The target was bacterial L-rhamnose mutarotase.

Target sequence: MIQKAFKMKLFEGKEEEYKKRHNEIWPDLVKELKSHGTSKYLIFYDKDTNILFSYIEMENEELWDEIAETDACKKWWAFMKDIMETNPDNSPISVELSNVFNLK

Starting binder sequence: HYYEELLELIIELWDELDTSDAENISSIALRIQDKSREIIEENGLSEDEQEELREDTSSVINLLFDFYLEAIERN

Predicted starting complex, target first:
């Protein structure tokens, strides 16, 4: 099981809209996440900095990377881009975080 | 009946749709999503009714984002 964490940036004042959109997450996106081996996906928000922190558990890294090529993901990114910082291809601007400790 | 509210909004927004304008398309999609949320919150729908409405809403939005993807590829 592979564990990854990322940070992303939400536009100021958009926390409630971010939560509402994820409560209404599109079935096609959920299908792609699960079919590509995603077993856990948590997103945390720090309102002082507008930073979103995601934690993901996945079966393998290549399957995770393939989600970005799906229409479901591209459409979701386009839908979300008006409330968060994105690259030109609509993907969230994100930085992978280093895992520095696991308590067993 | 609550389907009629959503259908009426979709028909009105279809007249505003410009399939060459990605921002117009995404604005329309957001308005449809917002209406669906409003219907769920204001009408006491059962879990089955909520799921059905969300599925129908997502089908319309999925079509709009097909146009969106084409629009950004042409520009």
């Amino acid at each position: 099981m592979i564990q990854k964490a990322f940070k992303m940036k939400l536009f100021e004042g958009k926390e409630e809209e971010y939560k509402k959109r994820h409560n209404e997450i599109w079935p096609d996106l959920v299908k792609e996440l699960k079919s590509h081996g995603t077993s856990k996906y948590l997103i945390f928000y720090d309102k002082d900095t507008n930073i979103l922190f995601s934690y993901i558990e996945m079966e393998n890294e290549e399957l995770w990377d393939e989600i970005a090529e799906t229409d479901a993901c591209k459409k979701w990114w386009a839908f979300m881009k008006d409330i968060m910082e994105t690259n030109p291809d609509n993907s969230p601007i994100s930085v992978e975080l280093s895992n520095v400790f696991n308590l067993k | 009946h609550y389907y009629e509210e959503l259908l009426e909004l979709i028909i009105e927004l279809w007249d505003e749709l410009d399939t060459s304008d990605a921002e117009n398309i995404s604005s329309i999609a957001l308005r449809i999503q917002d209406k669906s949320r409003e219907i769920i919150e204001e009408n006491g729908l059962s879990e089955d009714e909520q799921e059905e409405l969300r599925e129908d809403t997502s089908s319309v939005i999925n079509l709009l984002f097909d146009f969106y993807l084409e629009a950004i590829e042409r520009n």

All structures and binding effects described here were computed, not measured.

## Round 1

The edits were L to I at position 6, E to D at position 23 and F to L at position 67. The variant ranked lower than its parent, the starting binder. Neither could be placed reliably on the target, so no contacts explained the difference.

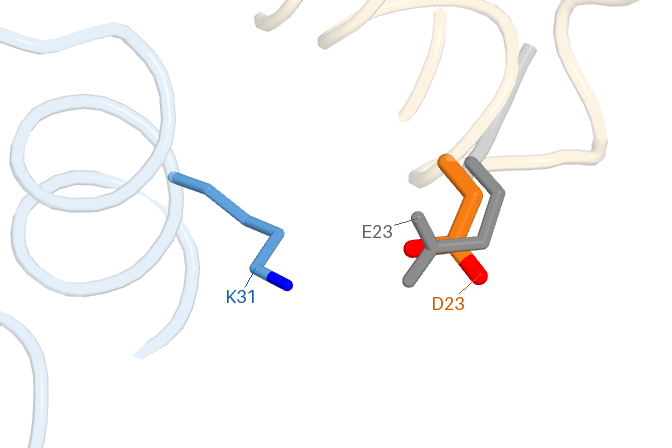
E to D at binder position 23 near target K31, with the parent overlaid on the variant's pose, the old side chain gray, the new one orange and target residues blue. Only one of the repeated predictions is pictured each time, with dashes for its possible hydrogen bonds; the description keeps to bonds found in a majority of the models.

## Round 2

Changing D to A at position 34, S to F at position 58 and D to Q at position 66 was predicted to impair binding. The binder's position on the target stayed uncertain, and the edits were dropped.

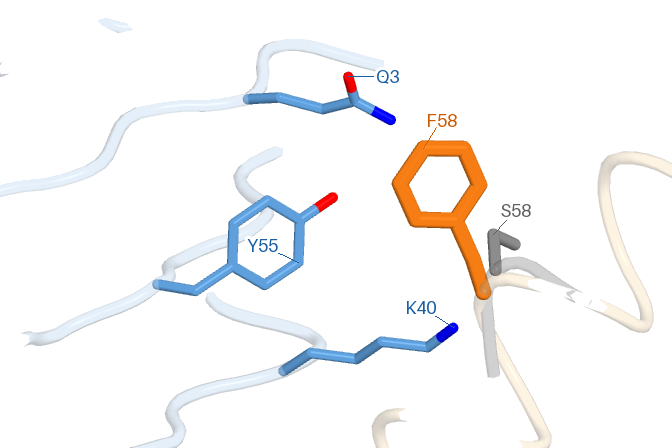
S to F at binder position 58, with target Q3, K40 and Y55 and the parent overlaid on the variant's pose.

## Round 3

With L to N at position 30, R to E at position 37 and L to K at position 69, the design ranked lower. Two leucines had become polar, but without a trustworthy complex the cause stayed unknown.

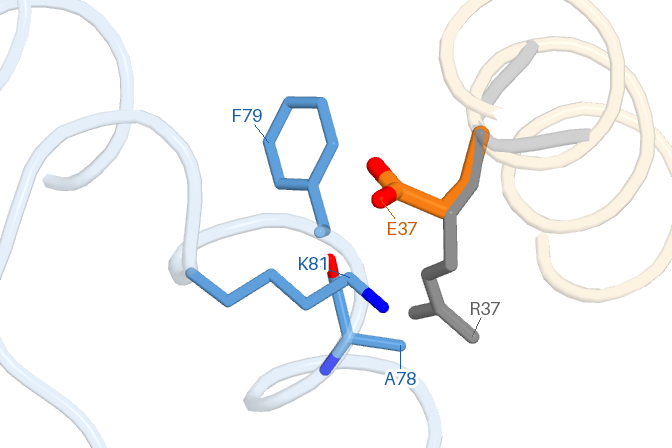
R to E at binder position 37, with target A78, F79 and K81 and the parent overlaid on the variant's pose.

## Round 4

A single edit, N to S at position 62 in the third helix, ranked lower. Again there was no dependable interface to interpret, and the starting binder remained the parent.

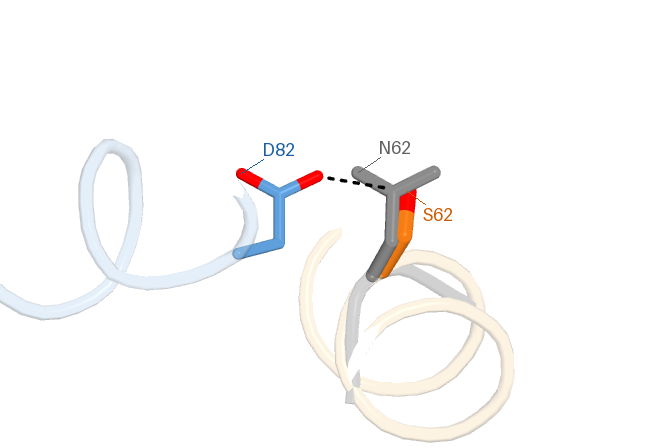
N to S at binder position 62, with target D82 and the parent overlaid on the variant's pose.

## Round 5

The edits S to D at position 20, S to E at position 27 and S to N at position 58 were predicted to improve binding greatly. A well-defined complex appeared. Binder N58, in the third helix, lay against target P27 and D28 and hydrogen-bonded to D28, a role suited to an amide that can donate to a carboxylate.

Binder D20, in a loop, and E27, in the second helix, made no lasting contact with the target. N58 was thus the most direct explanation, although indirect help from the other two could not be excluded. All three were carried forward.

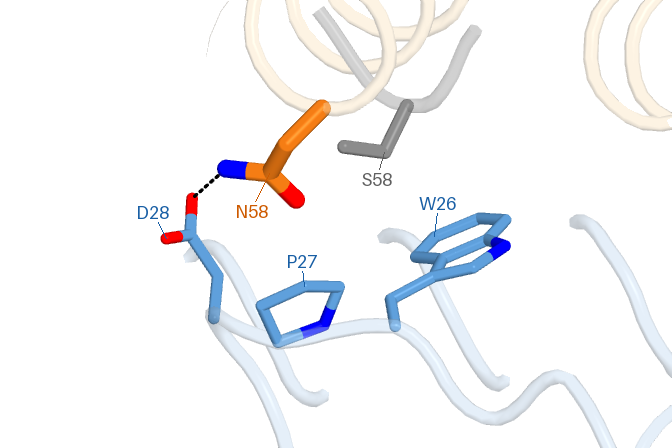
S to N at binder position 58, with target W26, P27 and D28.

## Round 6

Together, N to A at position 62 and F to Q at position 65 ranked far lower. In the parent, N62 hydrogen-bonded to target D28 and, through its backbone, to K75. Binder F65 nestled among target W26, K75, A78 and F79, a largely nonpolar patch. The variant gave up both an amide and an aromatic ring and had no reliable placement. It was discarded.

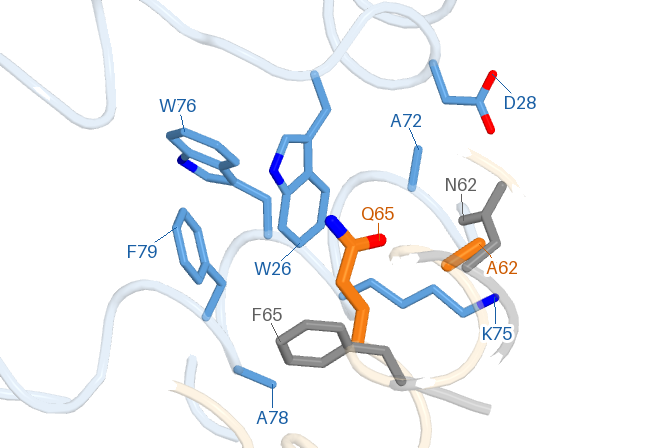
F to Q at binder position 65 and N to A at 62, overlaid on the parent's pose, with target residues including W26, D28, K75 and F79.

## Round 7

A to L at position 22, in the second helix, was predicted to improve binding. The alanine had touched target K81, whereas the leucine rested on A78, a plausible nonpolar partner for a longer aliphatic side chain.

Elsewhere, binder S26 lost its contacts with target F79 and D82, while binder E55 gained packing against P27 and a salt bridge to K31. The benefit may therefore have come partly from a small resettling of the interface. L22 joined the parent.

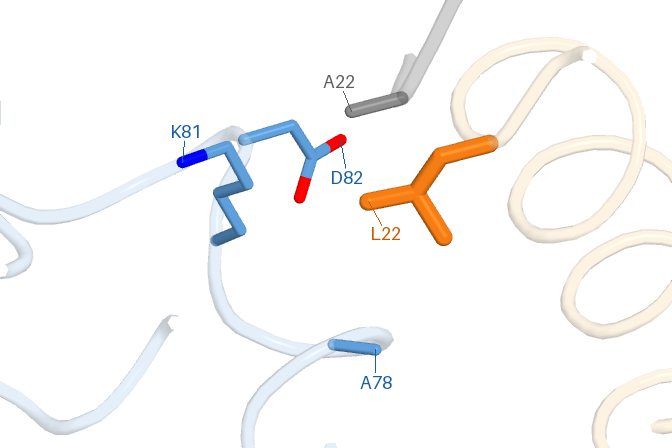
A to L at binder position 22, with target A78, K81 and D82.

## Round 8

The design carrying L to I at position 22, A to E at position 29 and D to Q at position 66 ranked far lower. Its placement became uncertain. In the parent, L22 met target A78, A29 sat against F79, and D66 formed a salt bridge with K75, though close to the acidic D71. Crowding F79 with a carboxylate or losing the salt bridge could each have hurt, as could the altered branching at 22. None was kept.

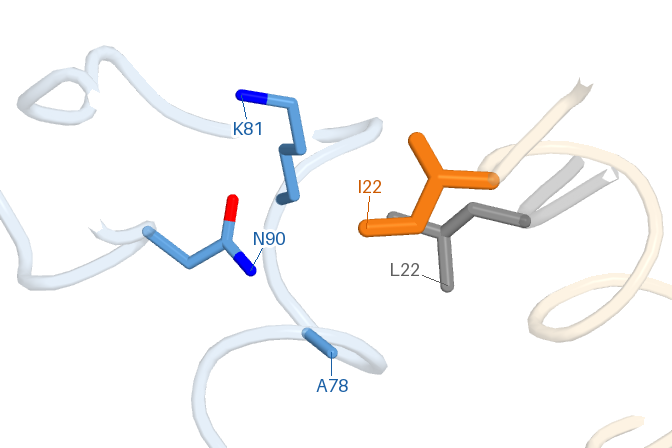
L to I at binder position 22, overlaid on the parent's pose, with target A78, K81 and N90.

## Round 9

L to E at position 30, D to S at position 34 and D to N at position 66 were predicted to impair binding severely. Binder L30 had covered target R21 and F79, while D34 and D66 had paired with K20 and K75. Neutralizing the aspartates would remove their repulsion from target E24 and D71, but also their salt bridges. With a hydrophobic contact sacrificed too, no credible complex remained, and the parent stood.

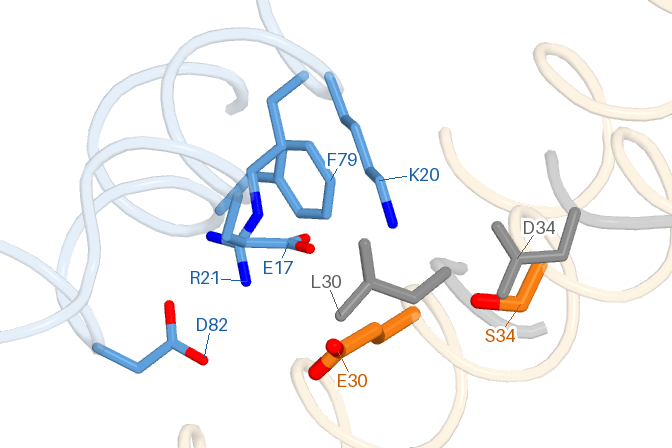
L to E at binder position 30 and D to S at 34, with target E17, K20, R21, F79 and D82.

## Round 10

Editing Q to H at position 33 and E to Y at position 55 gave a lower-ranking design. Binder Q33 had hydrogen-bonded to target E24 and W26, whereas the histidine leaned on F79. Y55 found no stable partner, giving up the glutamate's contacts with target P27 and K31.

The binder also shifted. Its R37 gained a salt bridge to target E17 and its L30 reached D82, but the L22–A78, L30–R21 and D34–K20 binder–target contacts disappeared. The new contacts apparently did not compensate, and both edits were dropped.

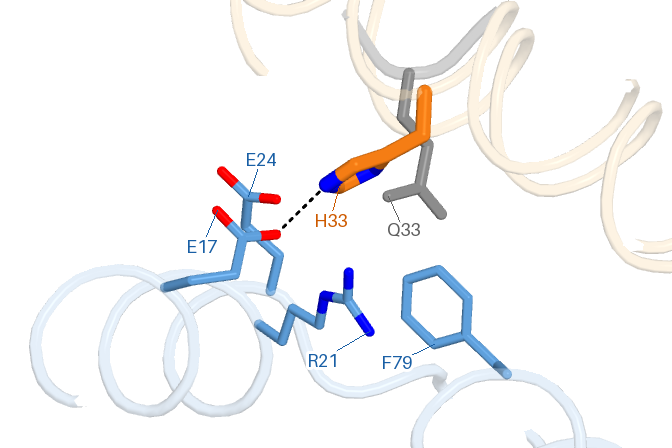
Q to H at binder position 33, with target E17, R21, E24 and F79 and the parent overlaid on the variant's pose.

## Round 11

The pair N to S at position 62 and L to F at position 69 ranked far higher. Binder S62 lost the asparagine's hydrogen bond to target D28, but kept the backbone bond to K75 and added a side-chain bond to it. At 69, leucine had touched target D71, K74 and K75, while phenylalanine lay over K74, K75 and A78. Binder Y68 lost its own contact with A78.

A broad ring can cover the hydrocarbon stretches of lysines, which may explain part of the gain. The same serine edit had ranked lower in round 4, but in a binder with no defined interface, so credit could not be divided. Both edits entered the parent.

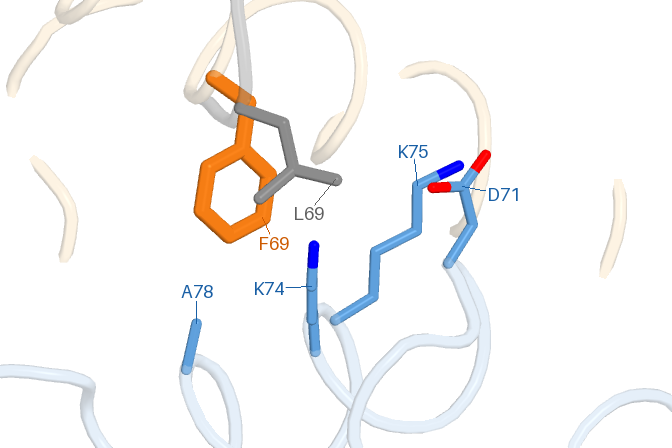
L to F at binder position 69, with target D71, K74, K75 and A78.

## Round 12

Predicted binding was impaired by N to Q at position 58 with S to N at position 62. The longer Q58 retained a hydrogen bond to the backbone of target D28 but lost the one to its side chain, and touched W26 instead of P27. Binder N62 regained D28 at the expense of the side-chain bond to K75. Binder E55 also lost target P27 and K31. The shorter pair seemed to fit better and was retained.

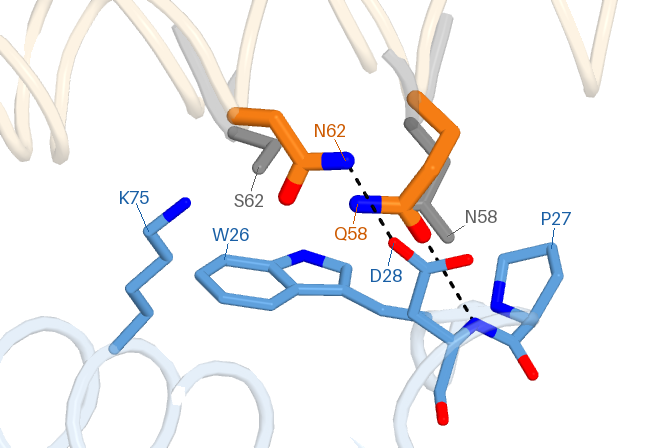
N to Q at binder position 58 and S to N at 62, with target W26, P27, D28 and K75.

## Round 13

The variant with L to W at position 22, R to L at position 37 and F to A at position 65 ranked far lower. It could not be docked with confidence and was set aside. The edits put a bulky ring where L22 had met target A78, removed R37's salt bridge to target E24, and stripped the ring from the patch around W26 and F79. Any of these might have contributed.

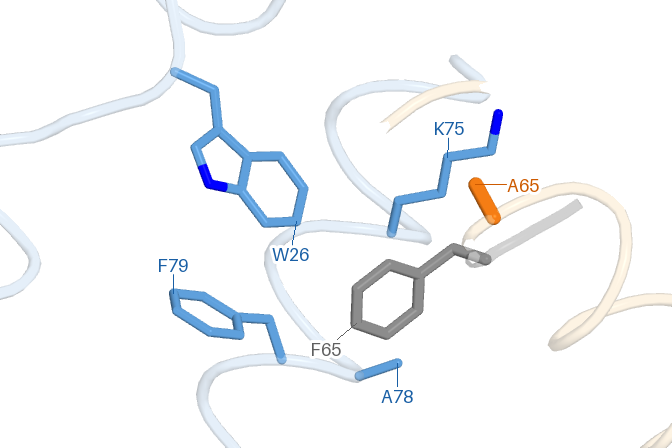
F to A at binder position 65, overlaid on the parent's pose, with target W26, K75, A78 and F79.

## Round 14

R to N at position 37, R to I at position 54 and F to L at position 65 were predicted to impair binding sharply. No dependable complex emerged, and the parent was kept. Binder R54 had only grazed target P27, so the likelier causes were the loss of R37's pairing with E24 and the smaller, nonaromatic residue at 65.

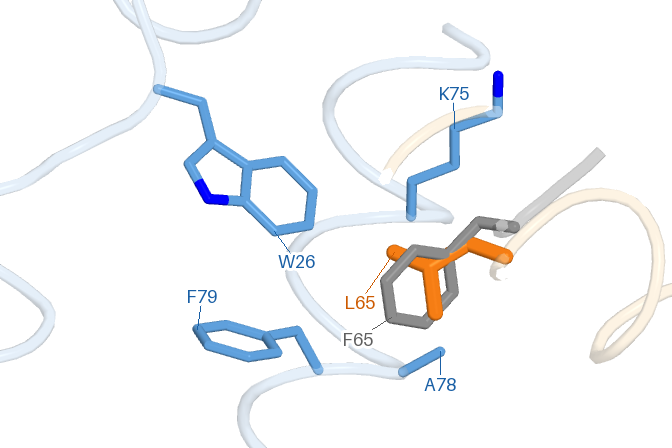
F to L at binder position 65, with target W26, K75, A78 and F79.

## Round 15

On its own, F to Q at position 65 ranked far lower. This isolated one edit from round 6 and showed it was enough to leave the binder's placement unresolved. A flexible polar amide presumably could not replace the ring's packing against target W26, K75, A78 and F79. F65 stayed.

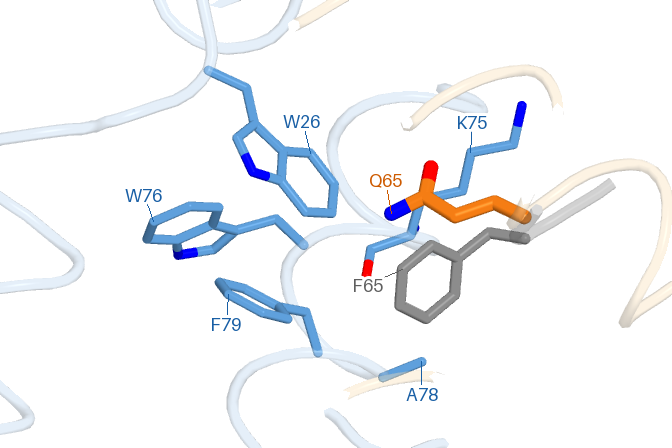
F to Q at binder position 65, overlaid on the parent's pose, with target W26, K75, W76, A78 and F79.

## Round 16

A far lower rank followed A to K at position 29, R to Y at position 37 and F to Y at position 65. The defined interface was lost, and the edits were dropped. Tyrosine preserved the ring at 65, though its hydroxyl may have suited the nonpolar patch poorly. Equally, lysine may have crowded target F79, and Y37 could not form a salt bridge with E24.

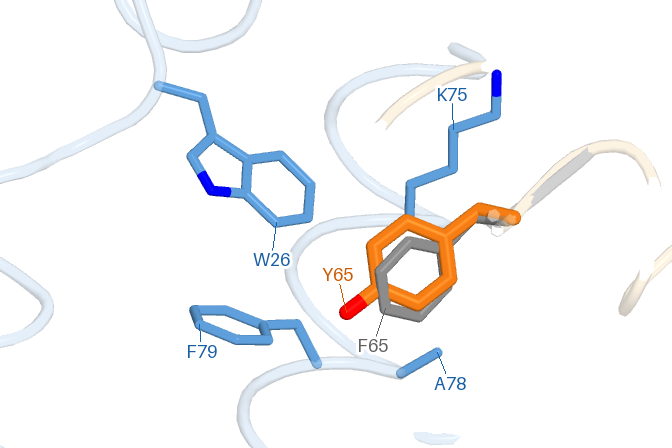
F to Y at binder position 65, overlaid on the parent's pose, with target W26, K75, A78 and F79.

## Round 17

F to K at position 69 was predicted to impair binding greatly. The phenylalanine had covered target K74, K75 and A78, and the variant had no reliable position. Lysine probably offered poorer packing while bringing positive charge beside the target's lysines. It was not adopted.

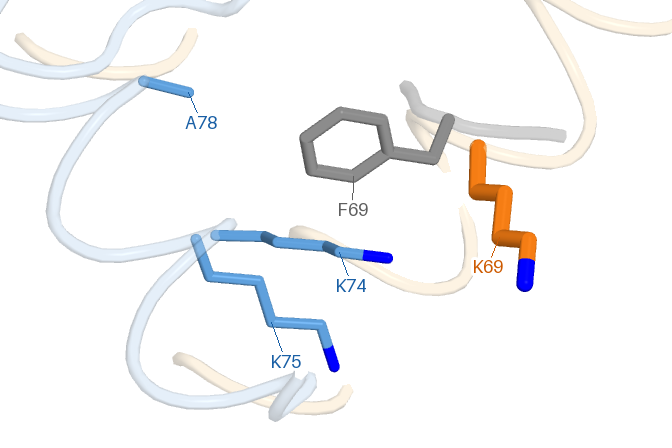
F to K at binder position 69, overlaid on the parent's pose, with target K74, K75 and A78.

## Round 18

The edit F to H at position 69 ranked far lower. Despite its flat ring, histidine did not sustain a well-defined complex against target K74, K75 and A78. Since leucine had supported one in earlier parents, hydrophobicity seemed to matter more here than aromaticity alone. F69 was retained.

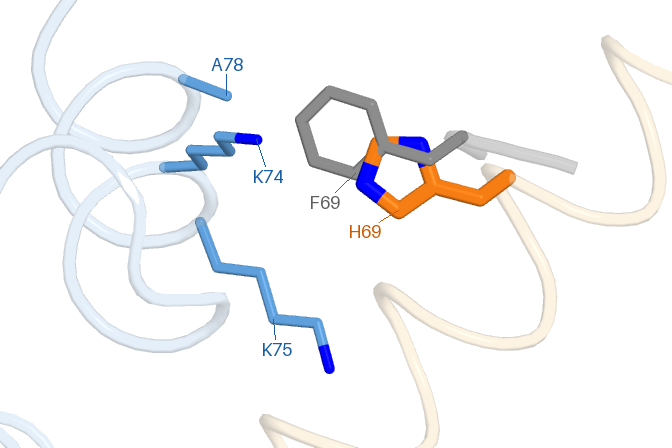
F to H at binder position 69, overlaid on the parent's pose, with target K74, K75 and A78.

## Round 19

Combining A to V at position 29, F to L at position 65 and D to N at position 66 was predicted to impair binding severely. The edits added bulk against target F79, shrank the side chain facing W26 and removed the charge paired with K75. The placement became uncertain, individual effects could not be separated, and the parent was unchanged.

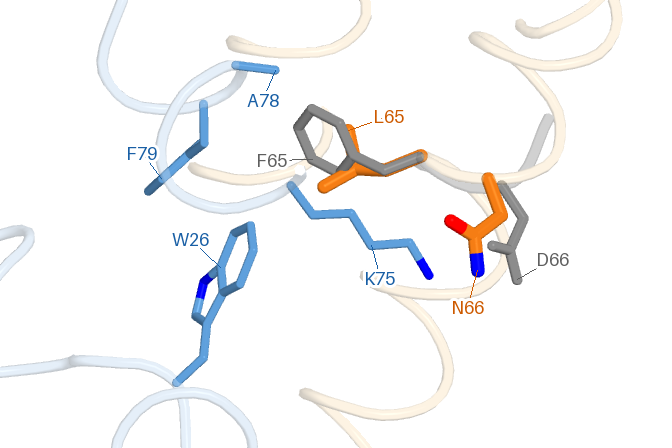
F to L at binder position 65 and D to N at 66, overlaid on the parent's pose, with target W26, K75, A78 and F79.

## The best design and what the predictions favored

The round 11 design was the best overall. It carried D20, L22, E27, N58, S62 and F69, ranked far higher than the start, and had a confidently predicted interface.

Final binder sequence: HYYEELLELIIELWDELDTDDLENISEIALRIQDKSREIIEENGLSEDEQEELREDTNSVISLLFDFYFEAIERN

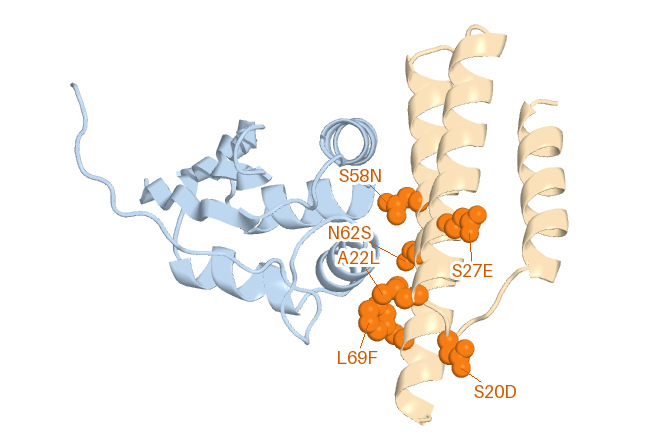
The whole final complex, with the target pale blue, the binder pale orange and side chains that differ from the start as orange spheres.

The predictions favored a hydrophobic center built from the binder's second and third helices. Single edits gave the firmest support: phenylalanine at 65 against target W26, K75, A78 and F79, phenylalanine at 69 over K74, K75 and A78, and leucine at 22 on A78. Binder A29 and L30 against target F79, and I61 against W26, completed this surface.

Around it, the favored design used short polar side chains, with N58 bonding to target D28 and S62 to K75, while Q33 bonded to W26. Complementary charges paired binder D34 with target K20, R37 with E24, E55 with K31 and D66 with K75. Evidence for these polar roles within the defined interface came only from combined edits and was less certain.

The predictions argued most clearly against polar or positively charged replacements for the rings at 65 and 69. More tentatively, they disfavored any other tested substitute at 65, larger residues at 29, a longer amide at 58 and removal of the surrounding salt bridges.